Binding a mixed polar and nonpolar surface on a Thorarchaeota macro domain

This site asks a binder to cover exposed aromatic and aliphatic side chains while accommodating the serines, amides and charges between them. Burying nonpolar surface is generally favorable, but a polar group that loses its water needs a new partner. The target is a macro domain-containing protein from Candidatus Thorarchaeota, and the binder is a 78-residue minibinder. All structures and outcomes here are computed predictions, untested by experiment.

Target sequence: MEYHSVGGIEVSVILGRFDDSELDLVVKAPDIPLGITTGGVIGSGRTVGGLGITIKEGSSADHVIHWPSISIADPNRRDIIYKATSNALESAERMQATQIGFFTLGFEVARVPSWEVAEEIIKAINDYSTKESNLEKIMLVASSPTQVSSFQYAINNISIISQK

Starting binder: SSSSEEETLEEKRERLEKYRKLFNKFFGNDKLEFIVLQLMKRAGKSFSEEDEKKVFKKYGSEEDWEIFQEALKEIESQ

The binder's first helix starts against target P113, W115, E119, Y153 and I160, while its second follows a target helix from T146 to N157. Each trial mutates the current lead, initially this design, and is compared with it.

Trial 1 introduces E11Q and R20K, and predicted binding is stronger. Both lie in the first helix, where position 11 has no steady target contact before or after. Lysine at 20, like arginine, rests against target W115 and forms a salt bridge with E119. The contacts do not explain the gain, and both mutations are carried forward.

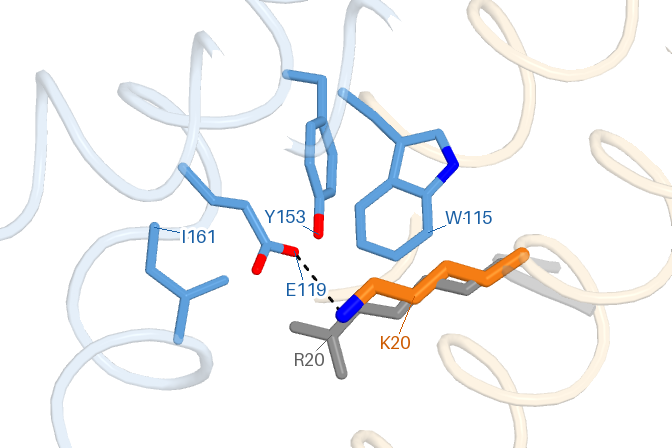
R20K near target W115 and E119, with the old side chain gray, the new one orange and target residues blue. Each close-up shows one of several predicted models, with close polar atoms joined by dashes; the text follows the consensus of the predictions, so the two can differ.

In trial 2, L37V and K41I in the second helix are predicted to stabilize the complex. Valine keeps leucine's contacts with target S149 and S150 but leaves T146, which binder F34 now touches. Isoleucine gives up lysine's hydrogen bond to target Q152 while still covering S149, Q152 and Y153. It may do so without the cost of partly burying a charge, although neither mutation is tested alone. Both enter the current lead.

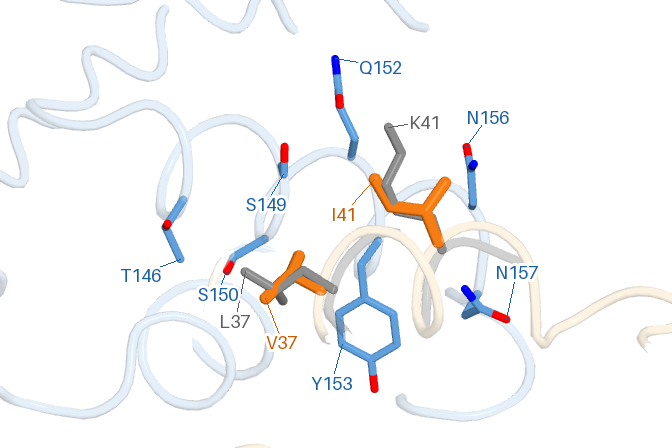
K41I and L37V with target T146, S149, S150, Q152 and Y153.

Trial 3 pairs R13Y with E33D and is strongly disfavored by the calculation. In the current lead, R13 lies against target I160, and E33 in the second helix forms a salt bridge with target R111. The variant cannot be placed reliably. A ring may fit poorly at 13, or aspartate may be too short at 33. The pair is dropped.

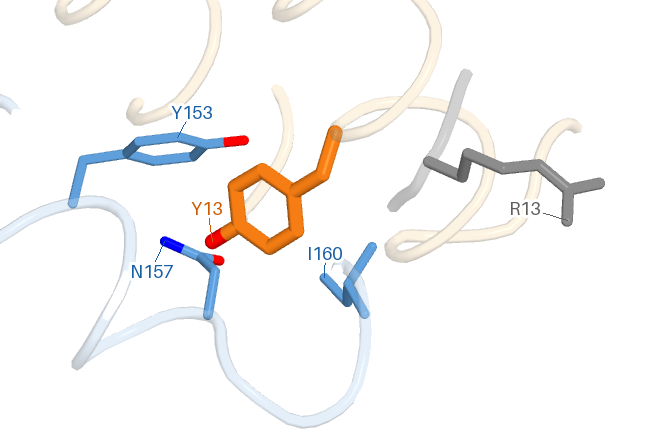
R13Y laid onto the earlier pose, near target Y153, N157 and I160.

Trial 4, L9F with L16F, leaves predicted binding about the same. These first-helix positions both keep touching target I160, and 16 retains Y153 and adds N157. There seems to be room for larger nonpolar groups, but no net reward, so the current lead stands.

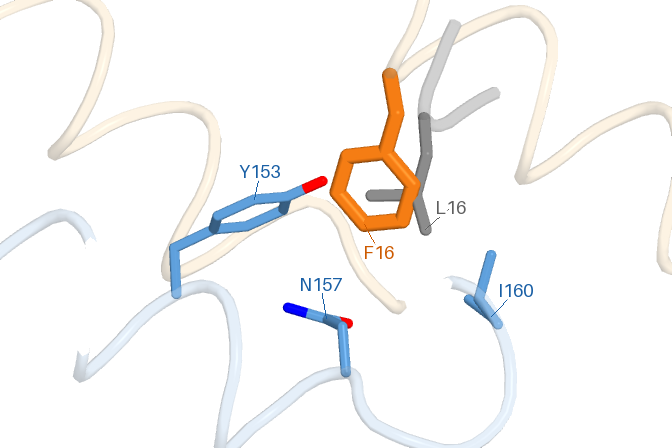
L16F beside target Y153, N157 and I160.

With D30E and M40A in trial 5, predicted binding is much weaker. Position 30, in the second helix, loses its salt bridge with target R111 and only grazes T146. Alanine at 40 still meets target W115 and Y153, but the backbone hydrogen bonds from binder 40 and G44 to target N157 disappear, and binder F23 leaves target P113. Methionine's length may help seat the helix against the two rings, though the lost salt bridge could also matter. Neither mutation is kept.

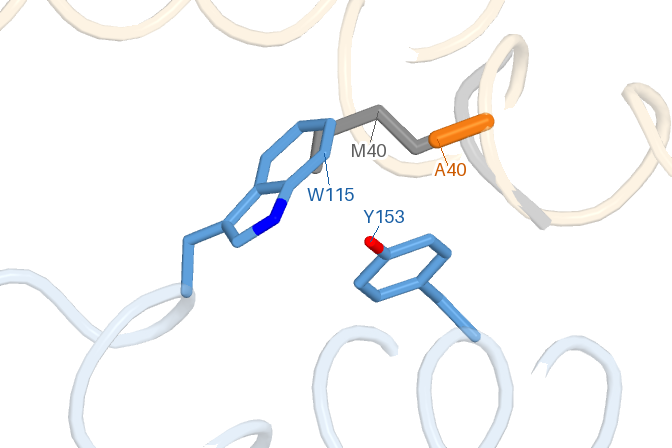
M40A with target W115 and Y153.

Trial 6 combines L9G, I41S and G44M, which are predicted to destabilize the complex greatly. Previously L9 touched target I160, I41 covered S149, Q152 and Y153, and the backbone of loop residue G44 bonded to N157. No dependable binding arrangement emerges for the variant, which is discarded. Lost nonpolar surface is one possible cause, and a loop that needs glycine's flexibility is another.

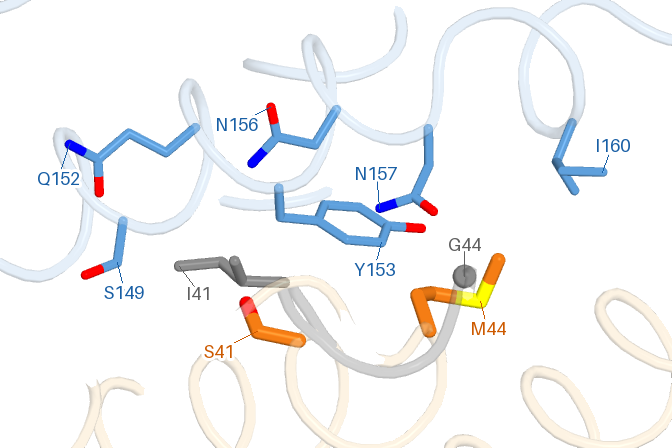
I41S and G44M near target Q152, Y153, N156 and N157.

In trial 7, F23R, F34Y and I41L give much weaker predicted binding. Arginine at 23 still contacts target P113 and W115, and tyrosine at 34 still contacts P145 and T146. Leucine at 41 loses target S149, and the backbone bonds from binder M40 and G44 to N157 vanish. A charge may suit the proline and tryptophan patch poorly, or altered branching at 41 may shift the helix. The current lead is unchanged.

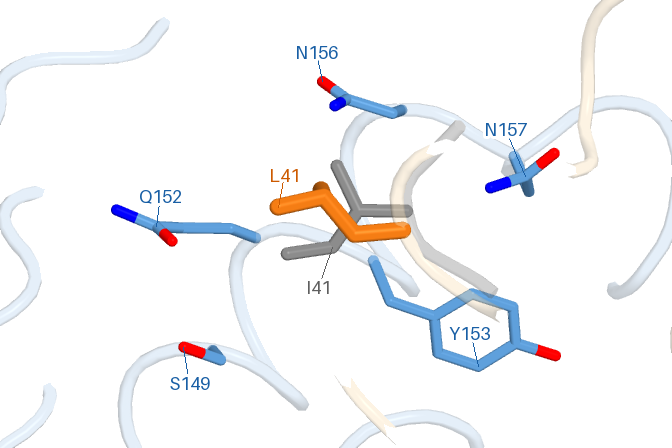
I41L beside target S149, Q152, Y153 and N157.

Trial 8 makes K12L, K20I and Q38L, and the calculation strongly disfavors the set. In the current lead, K12 touches target I160, K20 meets W115 and E119, and Q38 hydrogen-bonds to S149. The variant has no trustworthy placement and is set aside. Aliphatic side chains can supply neither the salt bridge nor the hydrogen bond, which plausibly leaves polar target groups without partners.

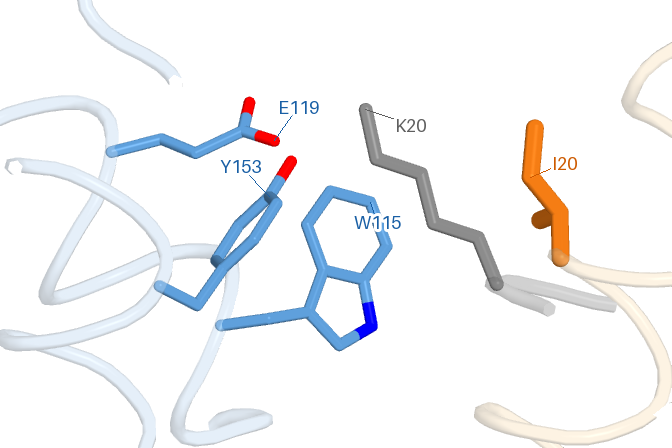
K20I laid onto the earlier pose, with target W115, E119 and Y153.

Trial 9, K53R with Q69R, is favored by the calculation. These positions, in the third and fourth helices, make no steady target contact in either form, so the interface offers no explanation. Both arginines are carried forward.

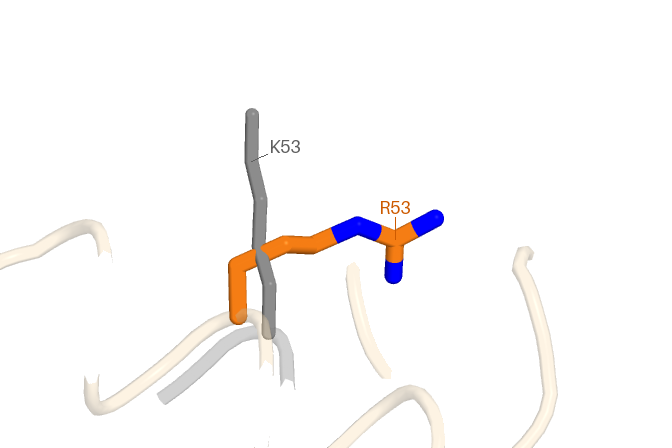
K53R, with no target residue close enough to be drawn.

Trial 10 brings in L16I, F27E and F47I, and predicted binding is stronger. Isoleucine at 16 keeps target Y153 and I160 and adds N157. Loop residue 27 trades packing against target I72 and R111 for a salt bridge with R111, while binder D30 and E33 lose theirs. Loop position 47 has no steady target contact either way, and binder K20 now lies near the like charge of target R78. Glutamate at 27 may be a better-placed partner for R111, but the gain belongs to the set, and all three join the current lead.

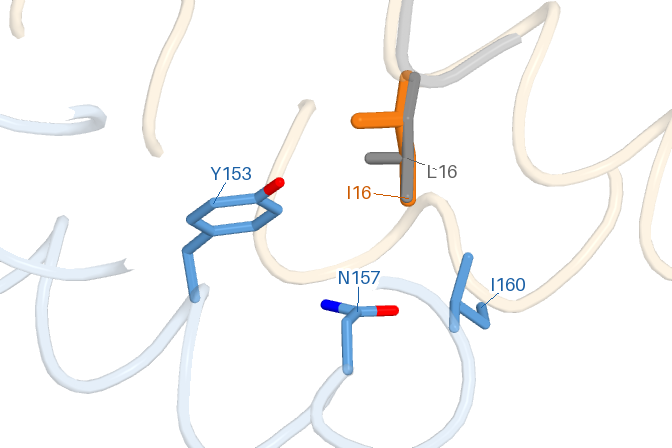
L16I with target Y153, N157 and I160.

In trial 11, F34Y and V37I make little difference to predicted binding. Position 34 stays against target P145 and T146, and 37 against S149 and S150. The added hydroxyl and methyl groups appear tolerated but are not adopted. This also makes F34Y a less likely cause of the loss in trial 7.

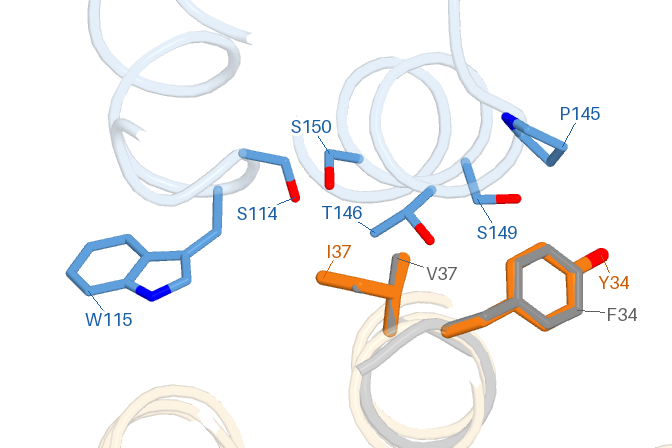
V37I and F34Y near target P145, T146, S149 and S150.

Trial 12 tests F34S and I41R, a pair predicted to destabilize the complex greatly. Serine keeps target T146 but loses P145. Arginine covers the same three target residues as isoleucine, but the backbone hydrogen bond that position 41 now makes to target N157 moves to N156. Removing the ring or returning a charge to 41 could be responsible, and neither change is retained.

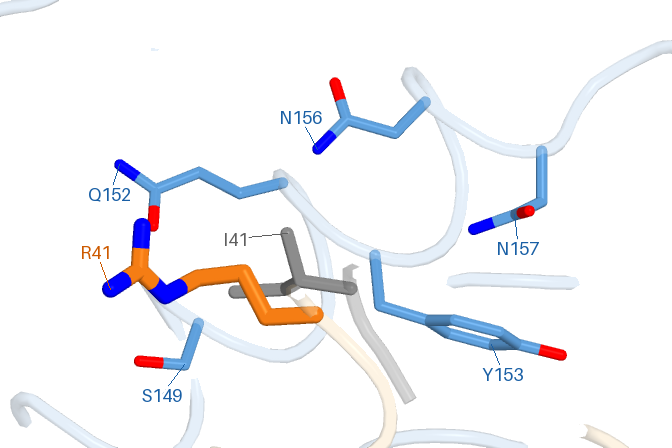
I41R beside target Q152, Y153, N156 and N157.

With R13P and K20Y in trial 13, predicted binding is far weaker. In the current lead, R13 hydrogen-bonds to the backbone of target I160, and K20 pairs with E119. The variant's position is too uncertain to read contacts from. Proline cannot donate that hydrogen bond and tends to disrupt helices, while tyrosine lacks the positive charge, so either could contribute. Both are dropped.

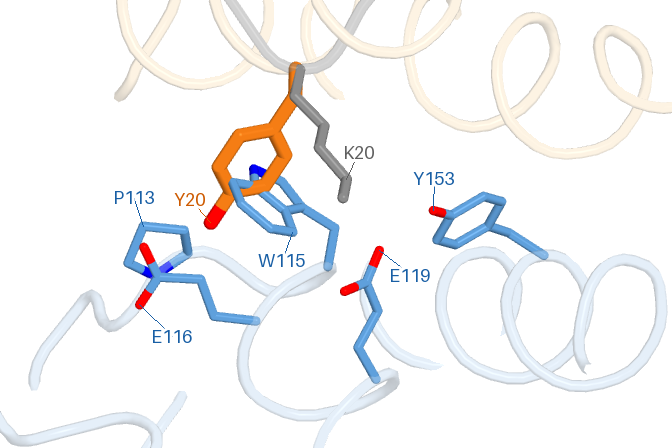
K20Y laid onto the earlier pose, near target W115, E116 and E119.

Trial 14 combines K20Y, G28E and F34M and is strongly disfavored by the calculation. Beforehand, K20 met target W115 and E119, loop residue G28 brushed R111, and F34 covered P145 and T146. Again no reliable complex is modelled, and the current lead stays. Every variant that removes the charge at 20 has fared badly, suggesting that the E119 salt bridge matters, although each carried other mutations.

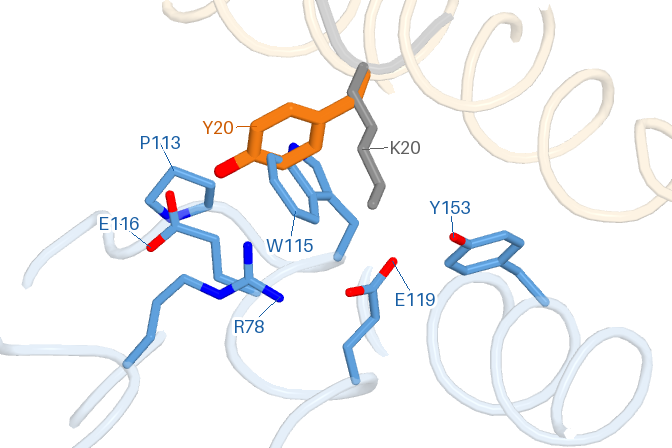
K20Y laid onto the earlier pose, with target R78, W115 and E119.

In trial 15, N24A and G28F make predicted binding weaker. Alanine loses asparagine's hydrogen bond to target W115, while phenylalanine settles against R111. Binder E33 gains hydrogen bonds to target S114, but binder L9 and I16 both leave target I160. The new contacts apparently fail to repay the losses, and the pair is not kept.

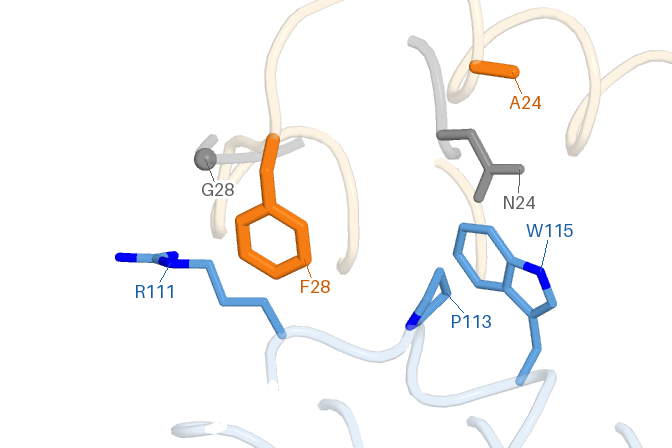
N24A and G28F near target R111, P113 and W115.

Trial 16, K20R with F34Y, leaves predicted binding essentially unchanged. Arginine preserves lysine's contacts with target W115 and E119 and its closeness to R78, and tyrosine preserves those with P145 and T146. Either positive residue seems to serve at 20, which cautions against crediting R20K alone in trial 1. The current lead remains.

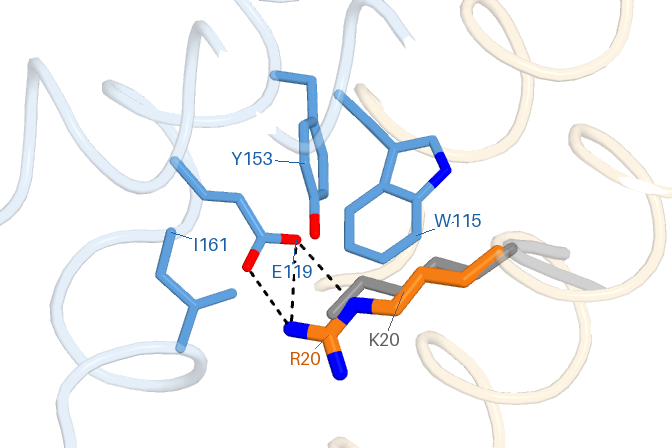
K20R beside target W115 and E119.

The best design overall comes from trial 10 and carries E11Q, L16I, R20K, F27E, L37V, K41I, F47I, K53R and Q69R. Its predicted binding is much stronger than that of the starting design, and its interface is modelled with confidence.

Final binder: SSSSEEETLEQKRERIEKYKKLFNKFEGNDKLEFIVVQLMIRAGKSISEEDERKVFKKYGSEEDWEIFREALKEIESQ

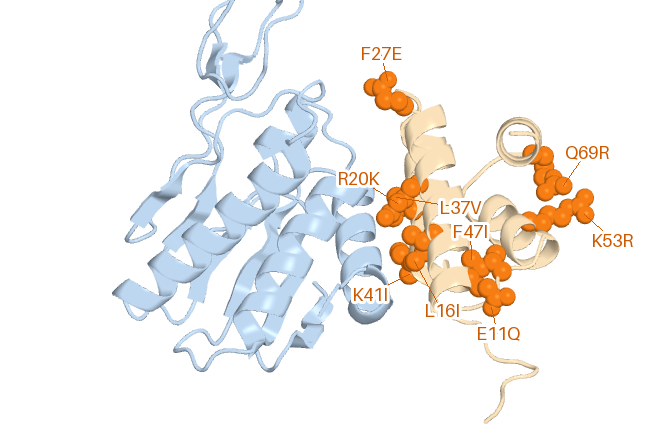
The whole final complex, with the target pale blue, the binder pale orange and side chains that differ from the start as orange spheres.

Against this target, the predictions favor two helices that supply nonpolar cover alongside specific polar partners, though the grouped mutations make each position's role an inference. Binder L9 and I16 cover target I160, F23 and M40 meet W115, and I41 lies on Y153. Phenylalanine or tyrosine suits 34, over target P145 and T146, and valine or isoleucine suits 37. The favored designs offer lysine or arginine at 20 to target E119, and the best offers glutamate at 27 to R111. It also hydrogen-bonds through R13, N24 and Q38 to target I160, W115 and S149, respectively, and through the backbone at 40, 41 and 44 to N157.

The predictions disfavor combinations that remove the charge at 20, replace R13 or G44, put arginine at 23 or 41, or cut 24, 34, 40 or 41 down to a small side chain. Extra bulk at 9, 16 or 37 appears tolerated but brings no predicted gain.